Designing a nanobody against a nonstructural protein

The target, a nonstructural protein or one domain of it: MIYNVYAIDDLKTTYLSPALAPSHAAAIRDFKLAYAQPGTPLHECPEDFRLVLLGTYDNSNGKLSACELEVIFDGKNLNAGEDAR

The starting nanobody, numbered sequentially along its chain: QVQLVESGGGLVQAGGSLRLSCAASGRTSSIYAMGWFRQAPGKEREFVAAIRWSSGTTYYADSVKGRFTISRDNAKNTVYLQMNSLKPEDTAVYYCAASTIIGFFNPDEEMYQYWGQGTQVTVSS

None of these binders has been made or tested, and all structures and binding effects are computed predictions.

1. Does Gly103Asp + Phe104Tyr, in the nanobody's CDR3 loop, leave predicted binding intact? No, it impairs it. The pair adds a negative charge and a hydroxyl group at neighboring positions. Neither the starting design nor this candidate can be placed reliably on the target, so contacts cannot explain the decline. The starting design remains the parent sequence, the best so far and the basis for the next candidate.

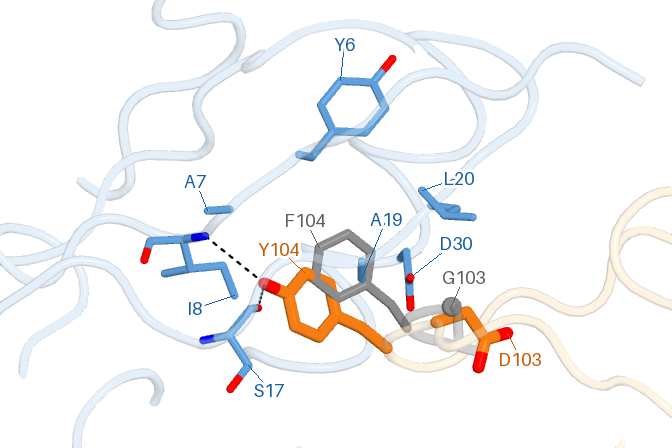
Gly103Asp + Phe104Tyr with target Tyr6, Ile8, Ala19 and Asp30, showing old side chains in gray, new ones in orange and target residues in blue. Here and below, any dashes link polar atoms that lie close in one sampled model; the description keeps to bonds found in a majority of the models.

2. How does Phe105Trp, also in CDR3, fare against the parent sequence? It is predicted to underperform. Tryptophan keeps the position aromatic while enlarging the ring system, but the binding pose is uncertain with either residue, and we cannot tell whether size is the problem. Phe105 stays.

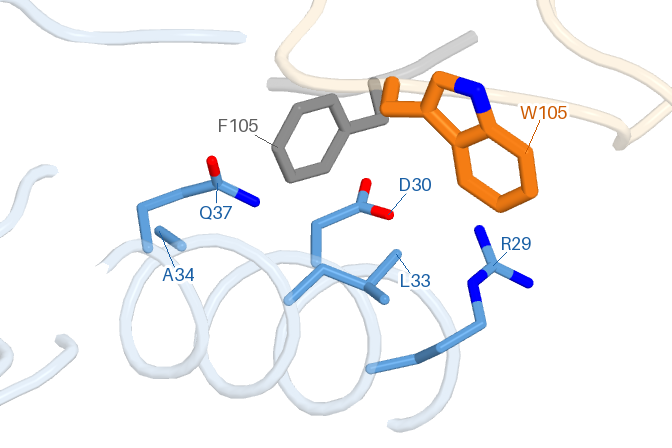
Phe105Trp with target Arg29, Asp30, Leu33 and Ala34.

3. Which is predicted to bind more tightly, the Glu110Leu candidate or the parent sequence? The parent sequence. This CDR3 replacement trades a negative charge for a hydrophobic side chain. Again there is no dependable pose from which to read a cause, and Glu110 is kept.

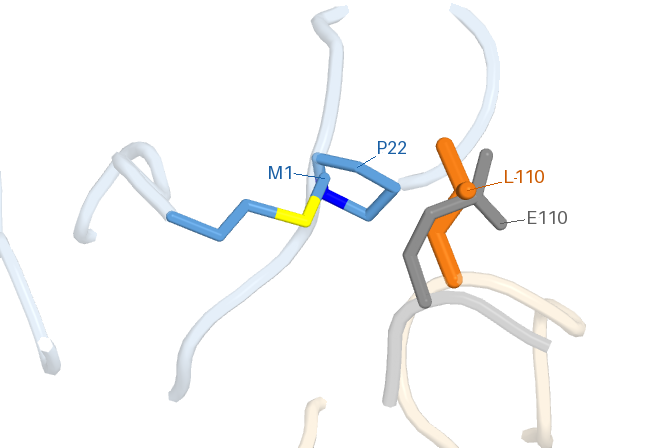
Glu110Leu with target Met1 and Pro22.

4. Would Pro107Ala bind less well than the parent sequence? No, it is predicted to bind better. The nanobody now has a credible pose, in which Ala107 of CDR3 just grazes Arg29 on a target helix. So light a contact seems unlikely to account for the gain. Proline restricts the backbone and lacks an amide hydrogen, so removing it may let the loop take a shape that fits the target. This candidate becomes the parent sequence.

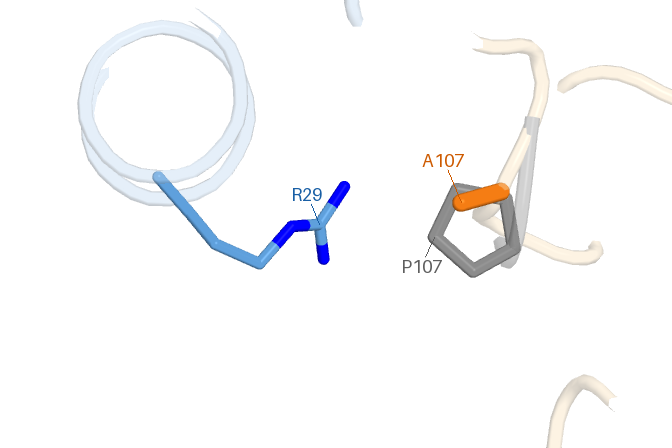
Pro107Ala with target Arg29.

5. Does binding survive Tyr59Leu + Ala107Gly? No, it is predicted to suffer badly. In the parent sequence, Tyr59 of CDR2 rests against the target's helical Leu33, and Ala107 brushes its Arg29. The candidate has no reliable pose. Leucine removes a broad aromatic surface and glycine loosens the loop; either could be costly, and both are discarded.

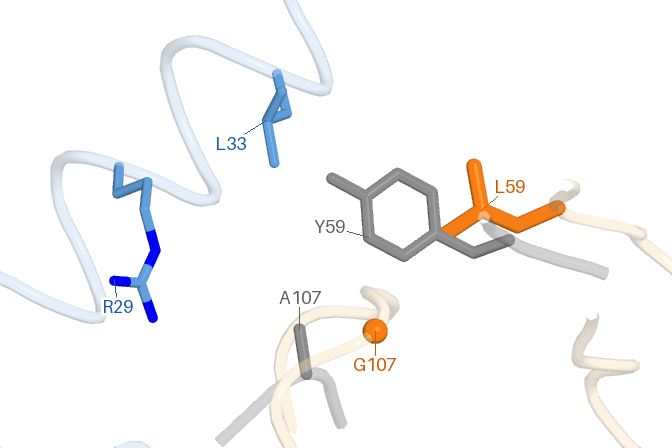
Tyr59Leu + Ala107Gly with target Arg29 and Leu33.

6. What does Tyr59Glu do on its own? The candidate is expected to fall short of the parent sequence. The tyrosine's packing against target Leu33 gives way to an uncertain pose. A charged carboxylate is a poor partner for a leucine, and since neither substitute tried at 59 is aromatic, the ring may be what matters. Tyr59 stays.

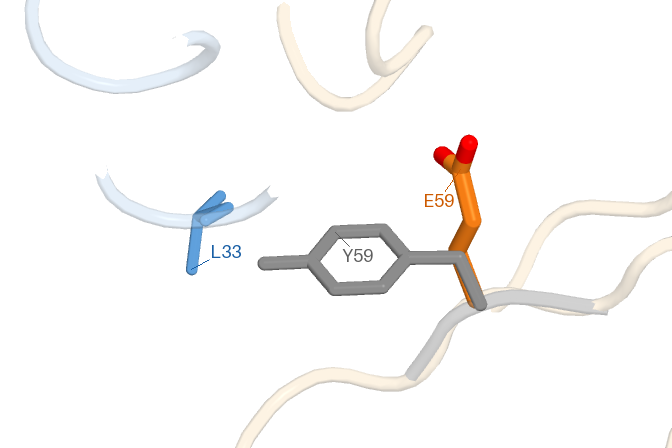
Tyr59Glu with target Leu33.

7. Between Ile102Met + Gly103Phe and the parent sequence, which should hold the target more tightly? The parent sequence, by a wide predicted margin. Its Ile102 in CDR3 makes a backbone-to-backbone hydrogen bond with Leu20 on a target strand, while Gly103 lightly touches that strand's Ala19 and Leu20. The candidate cannot be placed with confidence. Backbones that approach so closely may leave little room for a phenyl ring at 103, although the methionine could also contribute.

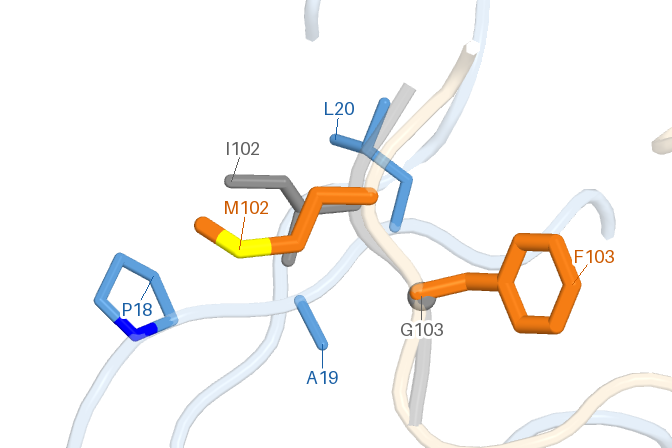
Ile102Met + Gly103Phe with target Pro18, Ala19 and Leu20.

8. Would Phe104Leu weaken binding relative to the parent sequence? Yes, according to the prediction. Phe104 of CDR3 nestles among the target's Tyr6, Ile8, Ala19 and Leu51, all on strands, and its helical Asp30. With leucine there, the pose becomes uncertain. Leucine is hydrophobic too, but it is smaller and lacks a flat face, so it probably fills this largely nonpolar site less well. Phe104 is retained.

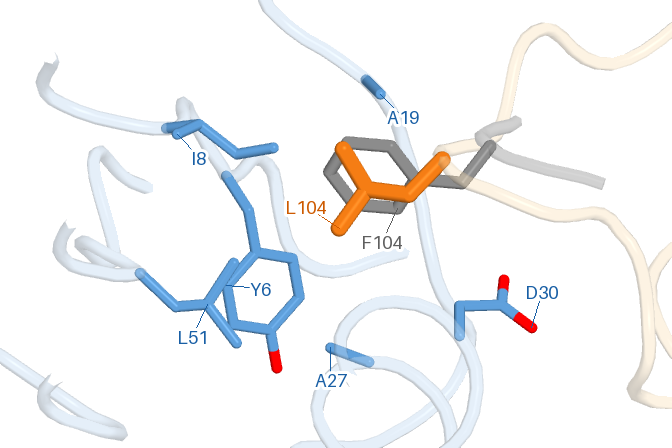
Phe104Leu with target Tyr6, Ile8, Ala19, Asp30 and Leu51.

9. Is binding preserved with Ile102Leu + Glu110Asn? No, it is modelled as weaker. In the parent sequence, Ile102 pairs its backbone with target Leu20, while Glu110 lies against target Met1 and Pro22 and makes a backbone hydrogen bond to Tyr3. No trustworthy pose remains in the candidate. Asparagine is shorter than glutamate and uncharged, and leucine branches differently from isoleucine, but their effects cannot be separated. Neither is kept.

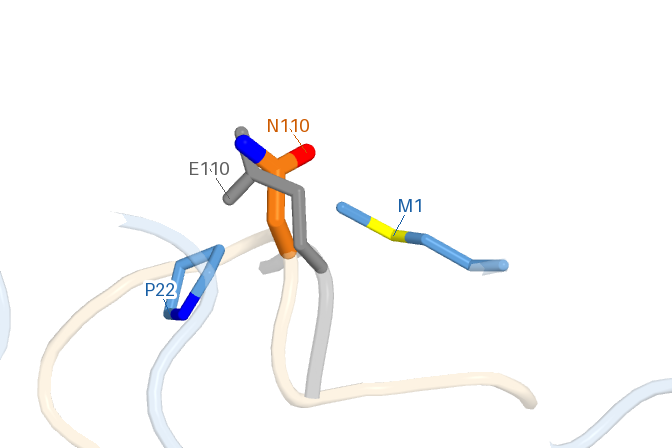
Glu110Asn with target Met1 and Pro22.

10. How does Glu110Leu compare now that the parent sequence carries Ala107? It is predicted to do worse. Leu110 keeps the packing on target Met1 and Pro22 and the backbone hydrogen bond to Tyr3. Nearby, the nanobody's Asp108 gains contact with target Ala26 and is no longer close to the like-charged Asp30. These changes look harmless or even helpful, so the contacts do not explain the result. Glu110 stays.

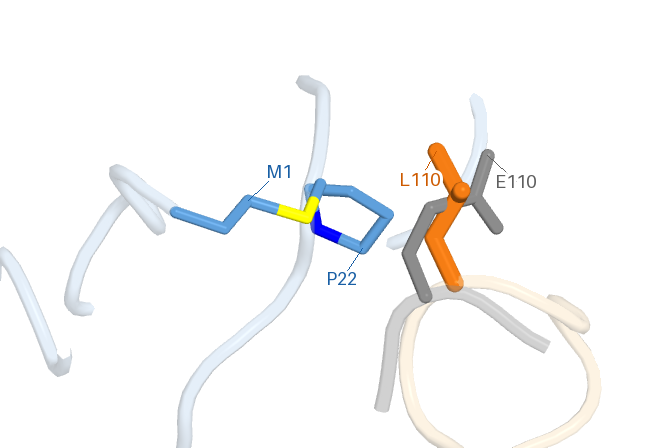
Glu110Leu in the Ala107 background, with target Met1 and Pro22.

11. Which is the tighter predicted binder, Phe104Leu + Gln113Asp or the parent sequence? The parent sequence, by far. Besides the aromatic packing at 104, it has a hydrogen bond from Gln113 of CDR3 to Tyr3 on a target strand, whereas the candidate lacks a reliable pose. The drop exceeds that of Phe104Leu alone, suggesting an added cost from aspartate, which is shorter than glutamine and has no side-chain hydrogen to donate. Both replacements are dropped.

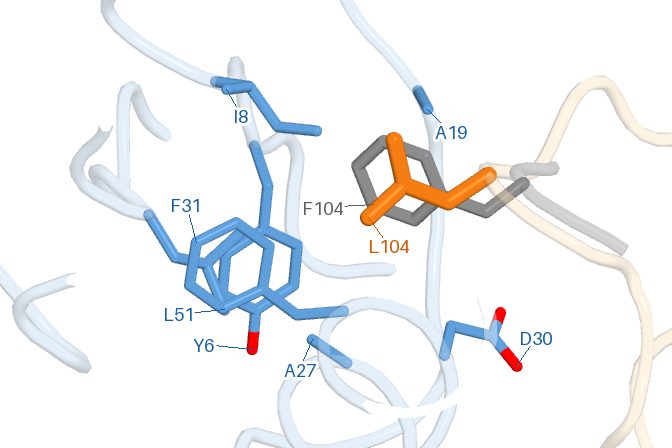
Phe104Leu with target Tyr6, Ile8, Ala19, Asp30 and Leu51.

12. Would Gly103Thr + Phe104Tyr bind less well than the parent sequence? Yes, much less well in the model, with no dependable pose. Threonine puts a branched side chain where glycine skimmed target Ala19 and Leu20. Tyrosine adds a hydroxyl to the ring that sat among target Tyr6, Ile8 and Leu51. Crowding at 103 or burial of that polar group might be responsible, so the parent sequence stands without either being singled out.

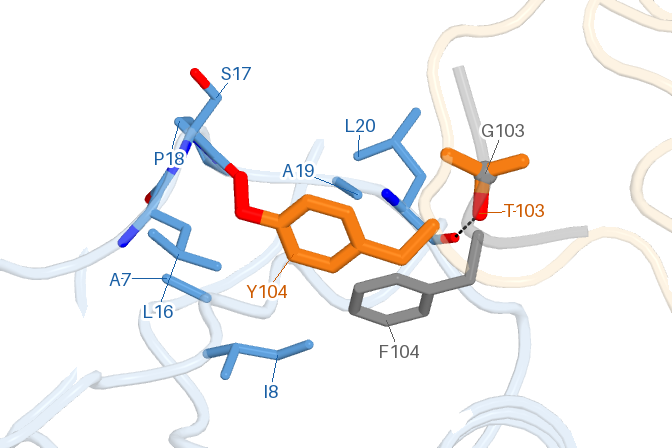
Gly103Thr + Phe104Tyr with target Ile8, Ala19 and Leu20.

13. Can Gly103Ser + Ala107Arg be made without harming binding? No, predicted binding falls sharply and the pose becomes uncertain. Ala107 sat at the edge of target Arg29, so an arginine there could bring positive charges together. Serine, though small, may deny position 103 a backbone shape that glycine adopts easily. Both explanations are plausible, and neither replacement is carried forward.

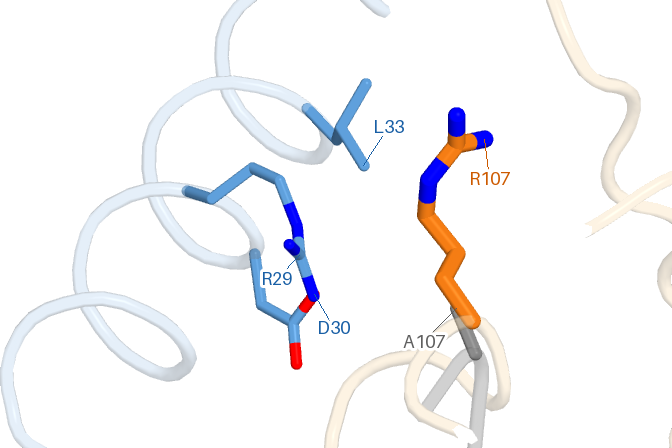
Ala107Arg with target Arg29, Asp30 and Leu33.

14. How does Asp108Leu + Glu110Asp measure up to the parent sequence? It is predicted to perform far worse. Asp108 of CDR3 packs against target Pro22 and forms a salt bridge with Arg29, despite lying near the negative Asp30. Leucine would remove that repulsion but cannot form the salt bridge, and aspartate shortens the side chain that reached target Met1 and Pro22 from 110. The candidate has no convincing pose, perhaps for both reasons, and is set aside.

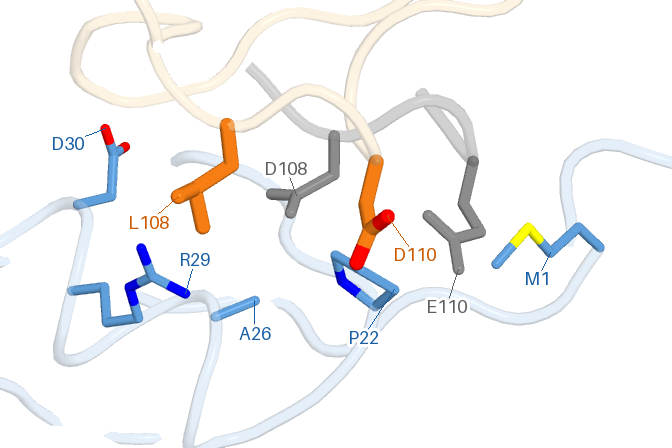
Asp108Leu + Glu110Asp with target Met1, Pro22, Arg29 and Asp30.

15. Of the Phe105Lys candidate and the parent sequence, which binds more tightly? The prediction strongly favors the parent sequence. Phe105 lies along the target helix against Asp30, Leu33 and Ala34. You might expect lysine to pair with Asp30, yet no reliable pose emerges. A flexible, charged chain probably cannot replace a ring covering the nonpolar Leu33 and Ala34. Phe105 remains.

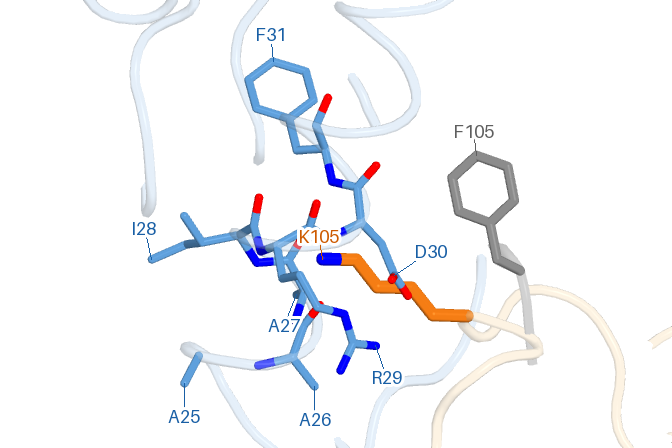
Phe105Lys laid onto the parent sequence's pose, with target Ala26, Arg29 and Asp30.

16. Would Ile102Leu + Phe104Leu be a poorer binder than the parent sequence? Yes, it is expected to be. With the pose uncertain, neither the backbone bond from 102 to target Leu20 nor the packing at 104 can be confirmed. The result resembles that of Phe104Leu alone, so losing the ring may be explanation enough, with no sign that Leu102 compensates. The parent sequence is unchanged.

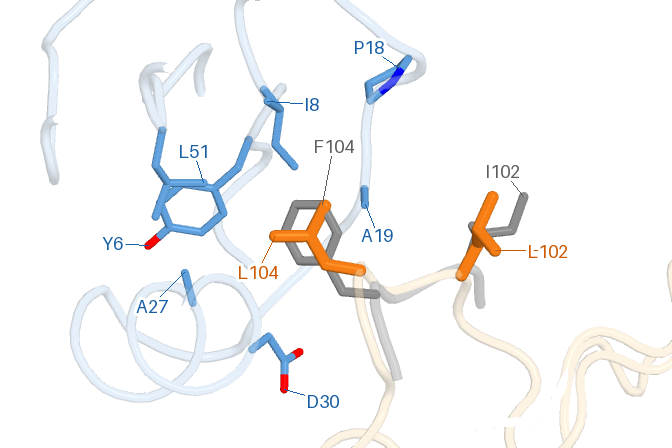
Ile102Leu + Phe104Leu with target Tyr6, Ile8, Ala19 and Leu51.

17. Does Phe104Trp + Phe105Tyr leave binding intact? Yes, and it is predicted to improve it. Trp104 keeps the contacts with target Tyr6, Ile8, Ala19, Asp30 and Leu51 and also reaches Ala7. Tyr105 still lies on target Asp30 and Leu33, and its packing against Ala34 becomes a hydrogen bond to that residue's backbone. Fuller packing and the new bond may both help, though neither replacement was tried alone. The pair enters the parent sequence.

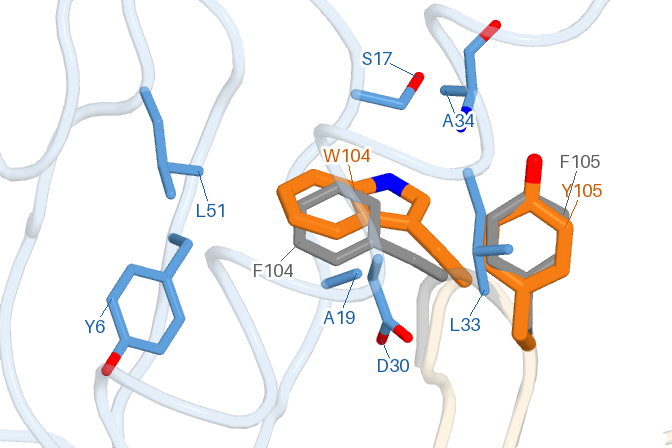
Phe104Trp + Phe105Tyr with target Tyr6, Ala19, Asp30, Leu33, Ala34 and Leu51.

18. How does Ile101Val + Ile102Arg, in CDR3, compare with this parent sequence? It is predicted to outperform it. The smaller Val101 keeps the packing on target Tyr3 and Leu20 but gives up contact with Asn59. Arg102 preserves the backbone hydrogen bond to Leu20, which requires no particular side chain. No new contact accounts for the gain, and it cannot be assigned to either replacement. Both are kept.

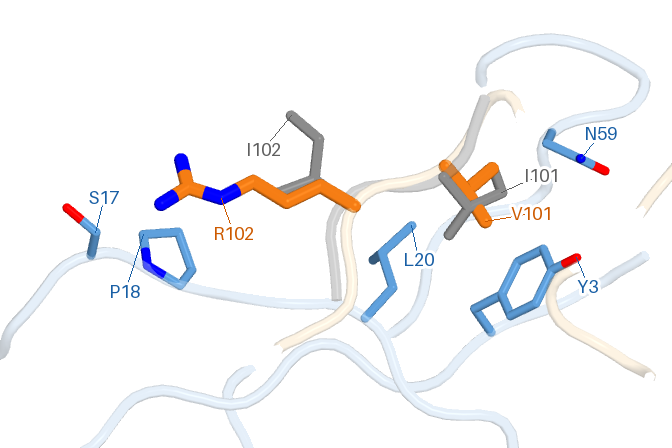
Ile101Val + Ile102Arg with target Tyr3, Leu20 and Asn59.

The best design overall carries Ile101Val + Ile102Arg + Phe104Trp + Phe105Tyr + Pro107Ala. It is predicted to bind far better than the starting nanobody, and its modelled interface is well defined.

Its sequence: QVQLVESGGGLVQAGGSLRLSCAASGRTSSIYAMGWFRQAPGKEREFVAAIRWSSGTTYYADSVKGRFTISRDNAKNTVYLQMNSLKPEDTAVYYCAASTVRGWYNADEEMYQYWGQGTQVTVSS

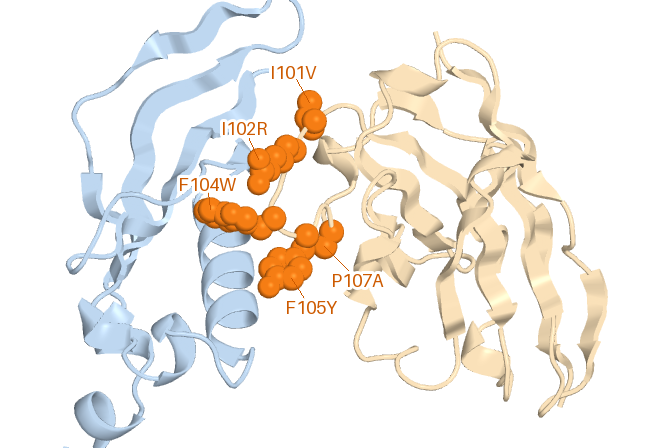
The final complex, with the target in pale blue, the nanobody in pale orange and side chains that differ from the start as orange spheres.

What, then, does this target want from a binder? The predictions favor an interface carried mainly by CDR3, with aromatic residues at its center. Position 104 suits a large ring, tryptophan in the best design, among the target's Tyr6, Ala7, Ile8, Ala19, Asp30 and Leu51. Tyrosine at 105 covers the target helix and bonds to the backbone of Ala34, while Tyr59 from CDR2 adds packing on Leu33.

Around these, the nanobody's Val101 and Met111 supply hydrophobic contact with target Tyr3 and Leu20, and the backbone of Arg102 pairs with Leu20. The models also favor keeping Asp108 for its salt bridge to target Arg29, Glu110 against Met1 and Pro22, and Gln113 for its hydrogen bond to Tyr3. Alanine is preferred to proline at 107, and glycine is the safest choice at 103, although it was only ever replaced alongside another residue.

The single replacements to avoid, as predicted, are leucine at 104 or 110, lysine at 105 and glutamate at 59. Tryptophan at 105 also fared worse, though only in the starting background. Evidence from paired replacements cautions, less firmly, against glycine or arginine at 107, leucine at 108 and aspartate at 113.